The target is a glyoxalase/bleomycin resistance/dioxygenase family protein from Gammaproteobacteria, or possibly one domain of it. Its binding site lay mainly along two helical stretches and the loops beside them, and the binder was a nanobody of 119 residues. All structures and outcomes here were computed, so any effect on binding is a prediction and not a measurement.

Target sequence: MKPTAILIHVPNVAEGVVWYQQAFPQARAEYLPEFDFTLLHVGDFTIEVVQADEKVSEGKKGTVLYWQVKSLDAALEYLTSIGAKLYRGPMLIDGNNRMCQLEDPFGNLIGLKGQ

Starting nanobody: QVQLVESGGGLVQAGGSLRLSCTASGRTSSIKAMAWFRQAPGKEREFLATVLLILDKTYYMDSVKGRFTISRDKGKNTVYLQMDSLKPEDTAVYYCTAALDFLDGLLYWGQGTQVTVSS

Predicted structure:
Amino acid sequence: MKPTAILIHVPNVAEGVVWYQQAFPQARAEYLPEFDFTLLHVGDFTIEVVQADEKVSEGKKGTVLYWQVKSLDAALEYLTSIGAKLYRGPMLIDGNNRMCQLEDPFGNLIGLKGQ
Amino acid sequence: QVQLVESGGGLVQAGGSLRLSCTASGRTSSIKAMAWFRQAPGKEREFLATVLLILDKTYYMDSVKGRFTISRDKGKNTVYLQMDSLKPEDTAVYYCTAALDFLDGLLYWGQGTQVTVSS
């Protein structure tokens, strides 16, 4: 079993894609014209921004994906400068490693781990 | 390269108002967001407010929401921070930032402008 994608449910896909491209500037965008859909590639993993509906929507409960960063402070400053909001932490996990959670502008959580 | 110049800092009495300006120059077409941070003596920098230039949306730290307003002049690559009902606790150096797409997720920072709120 291999991790392959995260689906991020948002109220407006066009706005969500713009924001996630800014949040992950190293991601490679691939437009799929047959589906009118944009994949955001982070290596072999994809961020997939999809339309929320009444069964599956944005939220702060349940699963949170964590991303490794070099500097937690720098990543936190960057993401808050583009509209993310610190939700939980920062807190120490081990040695100099810390973690936090940010709320994206749509009401989903993004986890960060780093020094 | 992007250069940011803040202005409008100064001394103001508690309950007063101040308007900060930040003008961007250089490769301004690459800017995706402009934001304000502050740093009080002996404290870490803290985010205050941002405007997303593509989505044309604003976000605020909860503690300043309702007192501080970020706005922009689209024609001049300028953002403003209107600060009302100022408190001595708002005394800090205020920094403008710019977020660009092609950098390693790093912010460009202005030199900062001092705001001092006396009681």

Residues are numbered sequentially along each chain, without an antibody scheme. One target helix ran through Glu15, Val18 and Gln22, followed by a loop bearing Pro25 and Gln26. The other presented Glu77, Tyr78, Ser81 and Ile82, with Gly83, Lys85 and Pro105 nearby. The nanobody met this surface with its three CDR loops and part of its framework. Each round mutated the best design so far, called the reference, and compared the result with it.

The first round tested Ala35Phe in CDR1, and the variant ranked far lower than the starting design. Ala35 had rested against the target's Ser81, whereas the phenylalanine variant could not be placed on the target with confidence. A spot filled by a methyl group probably had no room for an aromatic ring.

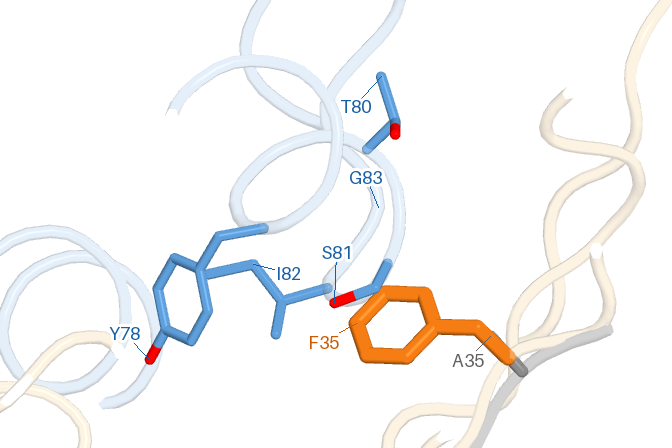
Ala35Phe laid onto the reference pose near target Tyr78, Ser81 and Ile82, with the old side chain in gray, the new one in orange and target residues in blue. The close-ups each come from a single predicted structure, whose polar contacts are dashed; only those that persist from model to model count as bonds in the text.

Ile54Pro, in CDR2, also ranked far lower. Isoleucine had made a hydrophobic contact with the target's Val18, and without it no dependable binding mode emerged. Proline has a shorter reach and restricts the backbone, either of which could have unsettled the loop.

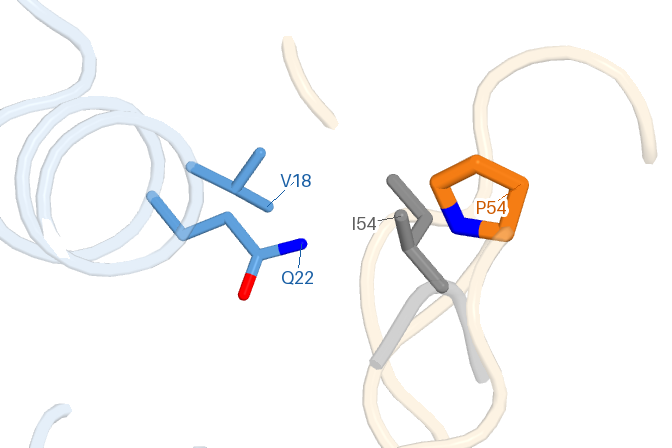
Ile54Pro beside target Val18 and Gln22.

Round three made the CDR2 mutation Leu52Ile, which fell far below the reference. Leu52 had lain against the target's Ile82, but the variant's placement was uncertain. The two side chains are isomers, so shape seemed to matter beyond hydrophobicity: isoleucine branches immediately next to the backbone, leucine one carbon farther out.

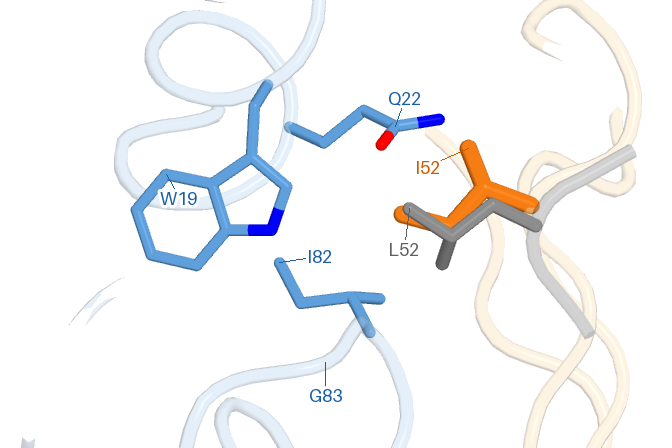
Leu52Ile among target Trp19, Gln22, Ile82 and Gly83.

With Lys57Arg in CDR2, the ranking was essentially unchanged. Arginine formed the same salt bridge to the target's Glu15 that lysine had, suggesting that either long, positively charged side chain could serve. The reference kept its lysine.

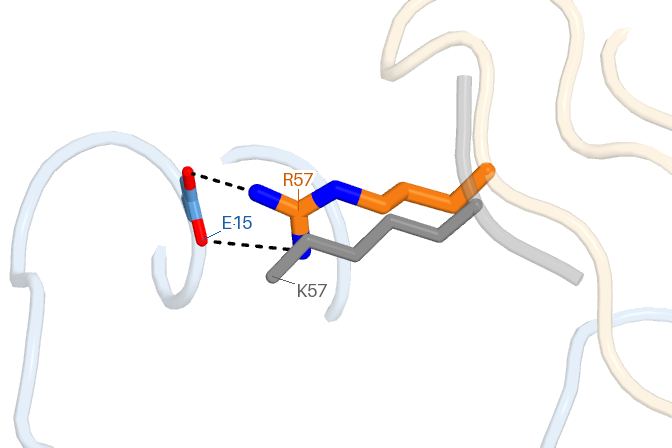
Lys57Arg opposite target Glu15.

Asp104Thr, in CDR3, ranked about level with the reference. The aspartate had only grazed the target's Gln26, and threonine settled more fully against it. That closer contact brought no evident predicted benefit, and the mutation was not carried forward.

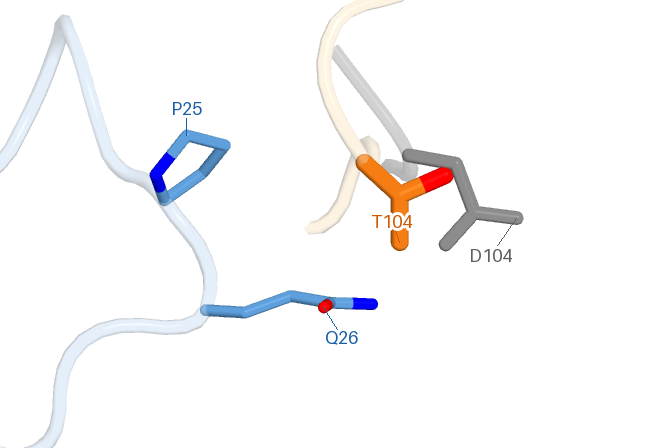
Asp104Thr near target Pro25 and Gln26.

Round six introduced Tyr59Met in CDR2 and ranked lower. Methionine still reached the target's Gly83 and Pro105, as tyrosine had, so a change of partners did not explain the drop. A flat, rigid ring may have covered the exposed glycine backbone and the proline better than a flexible chain could.

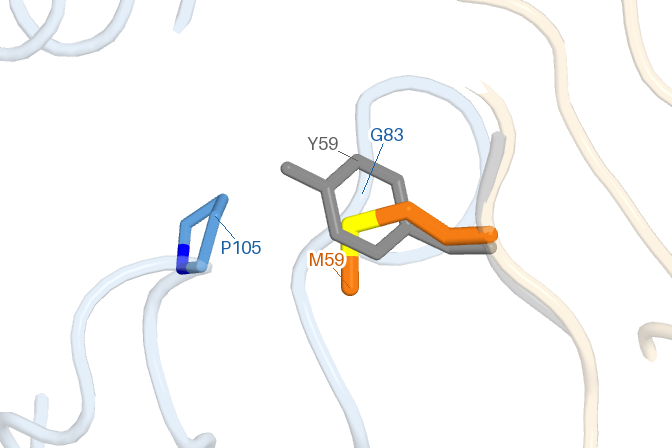
Tyr59Met against target Gly83 and Pro105.

The CDR3 mutation Leu107Tyr sent the design far lower in rank. Leu107 had nestled among Glu77, Tyr78 and Ser81 on the target helix, while the tyrosine variant found no reliable position on the target. The longer, flatter side chain probably fitted poorly between these helical turns.

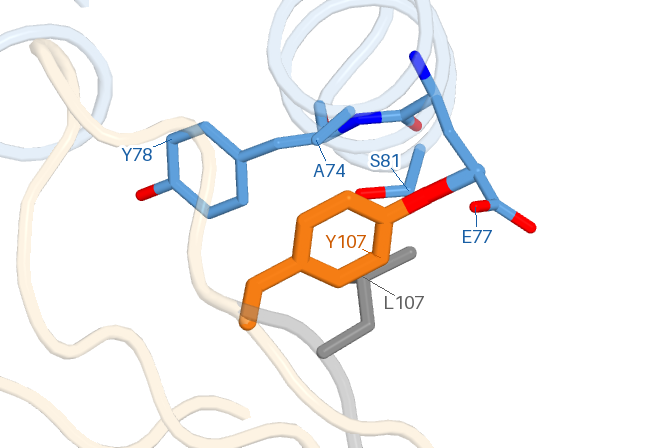
Leu107Tyr beside target Ala74, Glu77, Tyr78 and Ser81.

Ala99Asp, also in CDR3, ranked far lower. Ala99 had been in only faint contact with the target's Tyr78, Ser81 and Ile82, yet replacing it left the arrangement of the complex in doubt. Aspartate would have added bulk and charge in a sheltered spot with no obvious positive partner. The starting design remained the reference.

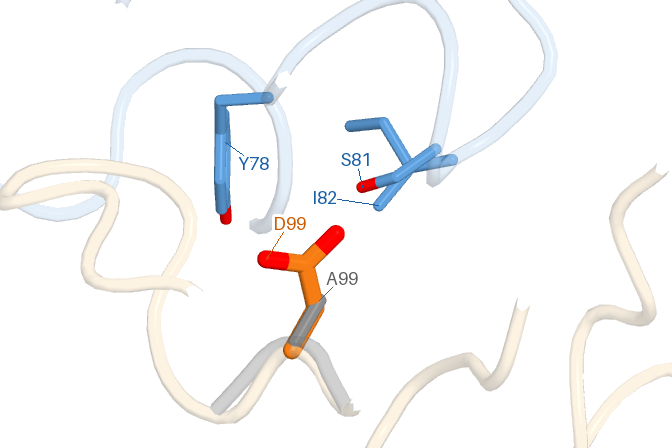
Ala99Asp laid onto the reference pose near target Tyr78, Ser81 and Ile82.

Round nine combined Lys32Arg + Thr50Ala + Leu52Ile, and the result ranked far lower. In the reference, CDR1 Lys32 leaned on the target's Gln22, CDR2 Thr50 touched Ser81 and hydrogen-bonded to its backbone, and Leu52 met Ile82. The variant gave no trustworthy complex. Alanine lacks threonine's hydrogen-bonding hydroxyl, but Leu52Ile had caused a similar fall alone, so the other two mutations could not be judged.

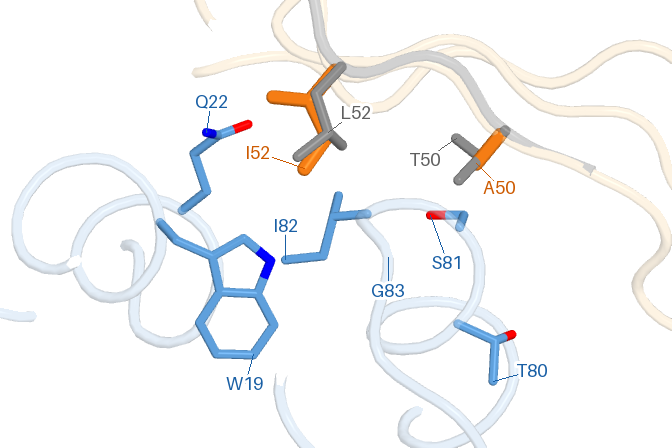
Thr50Ala and Leu52Ile near target Gln22, Ser81, Ile82 and Gly83.

Leu55Asp + Tyr59Trp + Asp101Leu likewise ranked far lower. CDR2 Leu55 had touched the target's Glu15 and Val18, Tyr59 had covered Gly83 and Pro105, and CDR3 Asp101 had brushed Pro25. How the variant would sit was unclear. A carboxylate next to Glu15 could have been repelled and tryptophan could have been too large, but no single mutation could be blamed.

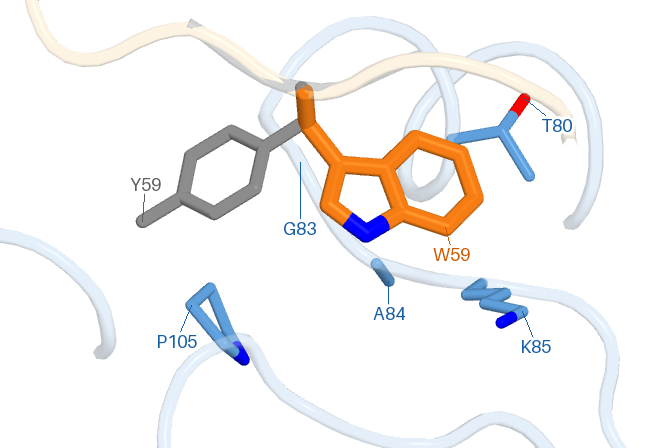
Tyr59Trp laid onto the reference pose near target Gly83, Lys85 and Pro105.

Round eleven brought together Lys32Gly + Gly105Tyr + Leu106Glu, which ranked higher and became the reference. In CDR3, Gly105 had merely skimmed the target's Pro25 and Tyr78. The new tyrosine lay against Ala75, Tyr78 and Leu79 and hydrogen-bonded to the backbone of Ala23, bridging the two helices. Tyrosine suits such a spot, offering a ring for nonpolar surfaces and a hydroxyl for a polar partner.

Meanwhile, glycine at binder position 32 kept only a slight contact with the target's Gln22, and Glu106 remained as marginal to Tyr78 as leucine had been. The tyrosine was the most plausible source of the gain, although it was never tested alone.

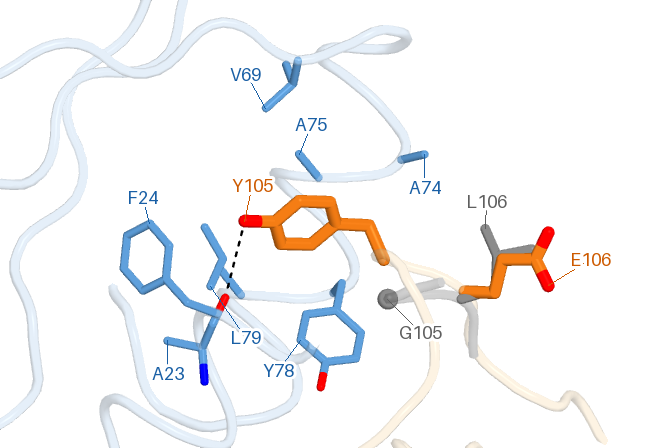
Gly105Tyr and Leu106Glu near target Ala23, Ala75, Tyr78 and Leu79.

Ile54Pro was then tried on the new reference and again ranked far lower. Isoleucine's contact with the target's Val18 vanished, and proline found no lasting partner. Its neighbours shifted too: Thr50 gained contact with the target's Ile82, Leu52 with Trp19 and Lys57 with Glu15, while Ala33 lost Ile82 and Leu55 lost Glu15. The pattern suggested that proline disturbed the seating of CDR2 as well as removing a hydrophobic contact.

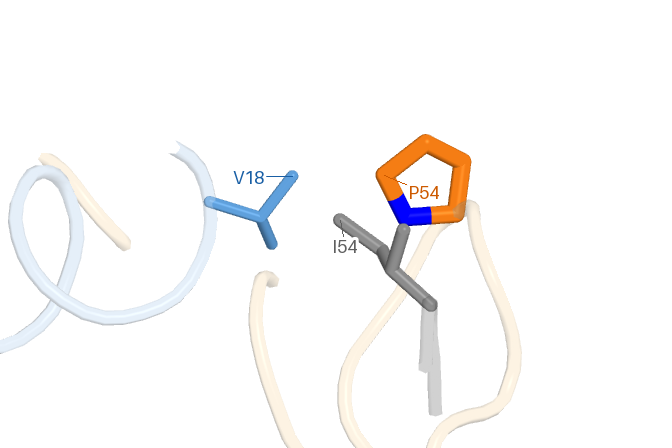
Ile54Pro next to target Val18.

Lys57Ile ranked far below the reference. The salt bridge to the target's Glu15 disappeared, and isoleucine hardly reached that residue. Since arginine had been tolerated earlier, a positive charge on a long side chain appeared to be what this position required.

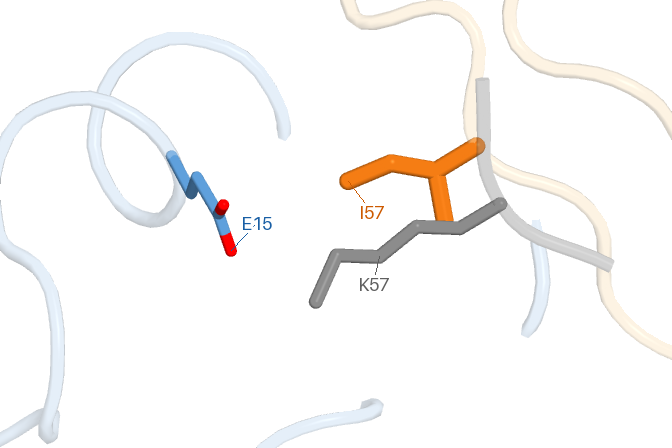
Lys57Ile opposite target Glu15.

In round fourteen, Asp101Pro ranked higher and was carried forward. The aspartate had brushed the target's Pro25, and proline lightly touched both Pro25 and Tyr78. Framework Phe37 also regained a contact with Glu77 that the starting design had shown. These small changes hardly accounted for the gain. Proline may have steadied CDR3 in a useful shape, or it may have helped to remove a charge near nonpolar target residues.

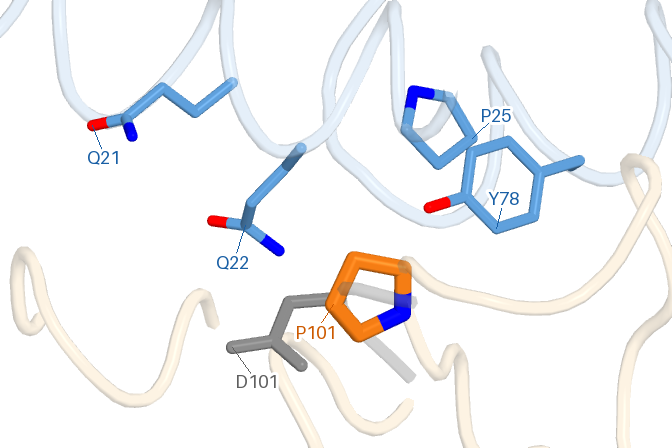
Asp101Pro near target Gln22, Pro25 and Tyr78.

Leu55Phe, in CDR2, ranked far lower. Phenylalanine kept leucine's contacts with the target's Glu15 and Val18, but a backbone hydrogen bond that Gly32 had by then formed with Gln22 was lost. The larger ring may have nudged the binder away from this helix, so that the cost appeared in a neighbouring loop.

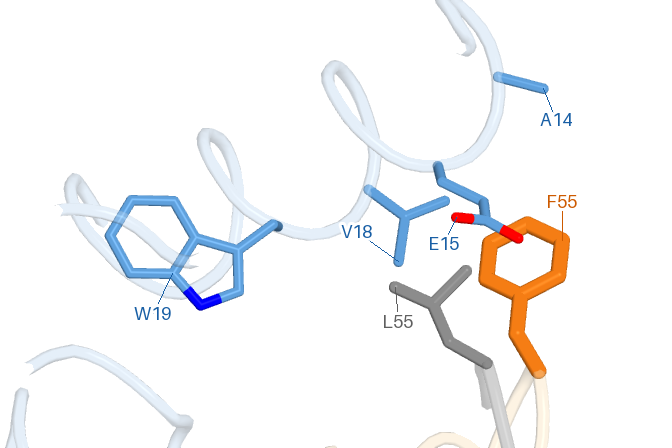
Leu55Phe against target Glu15, Val18 and Trp19.

The combination Ile54Arg + Ala99Ser + Leu100Tyr also came out far lower. Each new side chain kept its predecessor's partner: Arg54 met the target's Val18, Ser99 rested on Tyr78, and Tyr100 only grazed Tyr78. Elsewhere, Thr50 gained contact with the target's Ile82 and Pro101 with Gln22, but CDR1 lost both the Gly32 hydrogen bond to Gln22 and the Ala33 contact with Ile82. Putting charged or polar groups against nonpolar surfaces may have been costly, though the three effects could not be separated.

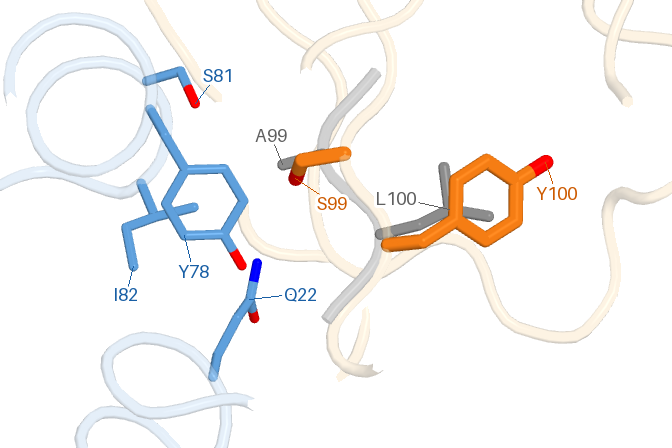
Ala99Ser and Leu100Tyr near target Tyr78, Ser81 and Ile82.

Round seventeen tested Phe102Asn in CDR3, and it ranked higher, becoming the new reference. Phenylalanine had scarcely touched the target's Pro25, and asparagine made only light contact with Pro25 and Tyr78. The larger changes came around it. The backbone of Leu100 gained a hydrogen bond to the target's Tyr78, Leu103 came to rest on Gln26, and Tyr105 renewed its contact with Leu79. Exchanging a little-used ring for a small polar side chain apparently let the loop settle closer.

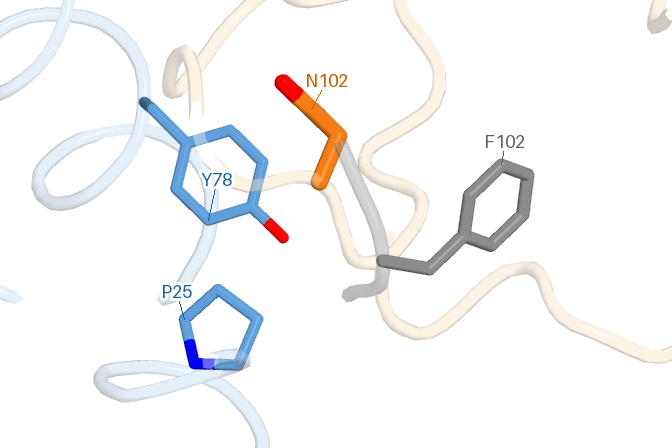
Phe102Asn near target Pro25 and Tyr78.

Leu52Pro ranked lower. Proline retained leucine's contact with the target's Ile82, and Ile54 and Leu55 picked up contacts with the target's Gln22 and Pro105, respectively. However, Leu55 left Val18, framework Phe47 left Ser81, and Gly32 lost its hydrogen bond to Gln22. Together with the earlier isoleucine result, this suggested that leucine's particular shape helped to position the surrounding residues.

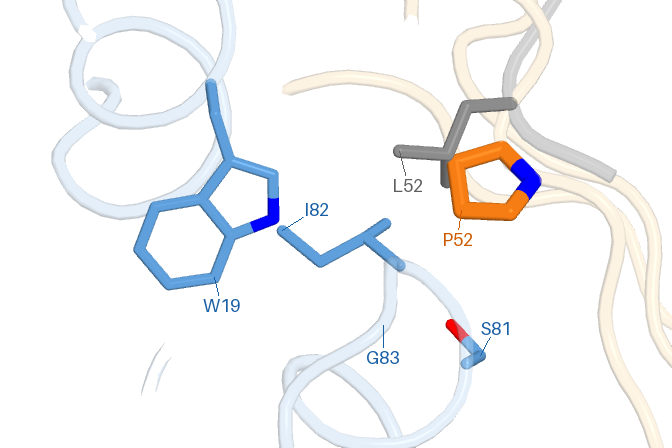
Leu52Pro among target Trp19, Ser81, Ile82 and Gly83.

Leu107Phe placed lower than the reference as well. Phenylalanine kept leucine's contacts with the target's Glu77 and Ser81 but not with Tyr78. Pro101 gained a contact with Gln22 and Tyr105 a hydrogen bond to Gln26. Against this, the salt bridge from framework Arg45 to Glu77 was lost, as were the Leu100 hydrogen bond to Tyr78 and the Tyr105 contact with Ala75. Both aromatic residues tried here had lowered the rank, pointing to a space better shaped for leucine.

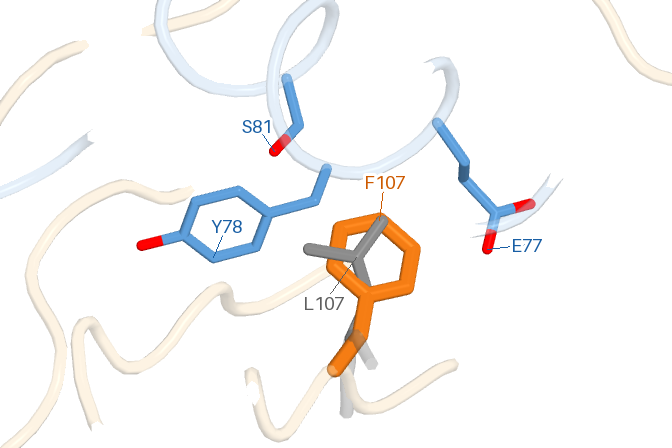
Leu107Phe beside target Glu77, Tyr78 and Ser81.

The best design overall was therefore the one from round seventeen, carrying Lys32Gly + Asp101Pro + Phe102Asn + Gly105Tyr + Leu106Glu. It ranked far higher than the starting design, and its interface was predicted with confidence.

Final nanobody: QVQLVESGGGLVQAGGSLRLSCTASGRTSSIGAMAWFRQAPGKEREFLATVLLILDKTYYMDSVKGRFTISRDKGKNTVYLQMDSLKPEDTAVYYCTAALPNLDYELYWGQGTQVTVSS

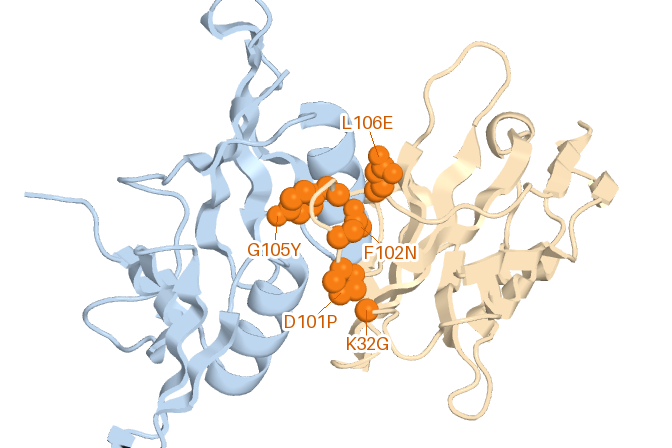
The whole final complex, with the target in pale blue, the binder in pale orange and the side chains that differ from the start as orange spheres.

The predictions favored a close fit along the target helix bearing Glu77, Tyr78, Ser81 and Ile82. They preferred small, uncharged alanines at binder positions 35 and 99, and leucine specifically at 52 and 107. Ala33, Phe37, Phe47, Trp109 and the hydrogen-bonding Thr50 completed this surface, though none was tested alone. Beyond the helix, tyrosine at binder position 59 suited the target's Gly83 and Pro105 better than methionine did.

On the other helix, the modelled preference was for aliphatic Ile54 and Leu55 against the target's Val18, with lysine or arginine at 57 to pair with Glu15. The backbone of Gly32 bonded to the target's Gln22, and salt bridges from Arg45 to Glu77 and from Asp62 to Lys85 added complementary charge from the framework.

The predicted room for improvement lay chiefly in CDR3, at positions that had made little contact. Proline at 101 and asparagine at 102 were favored, as was the combination that set Tyr105 against the target's Ala75, Tyr78 and Leu79 with a hydrogen bond to the Ala23 backbone. The predictions argued against aromatic rings at 35, 55 and 107, proline at 52 or 54, isoleucine at 52, a negative charge at 99 and loss of the positive charge at 57.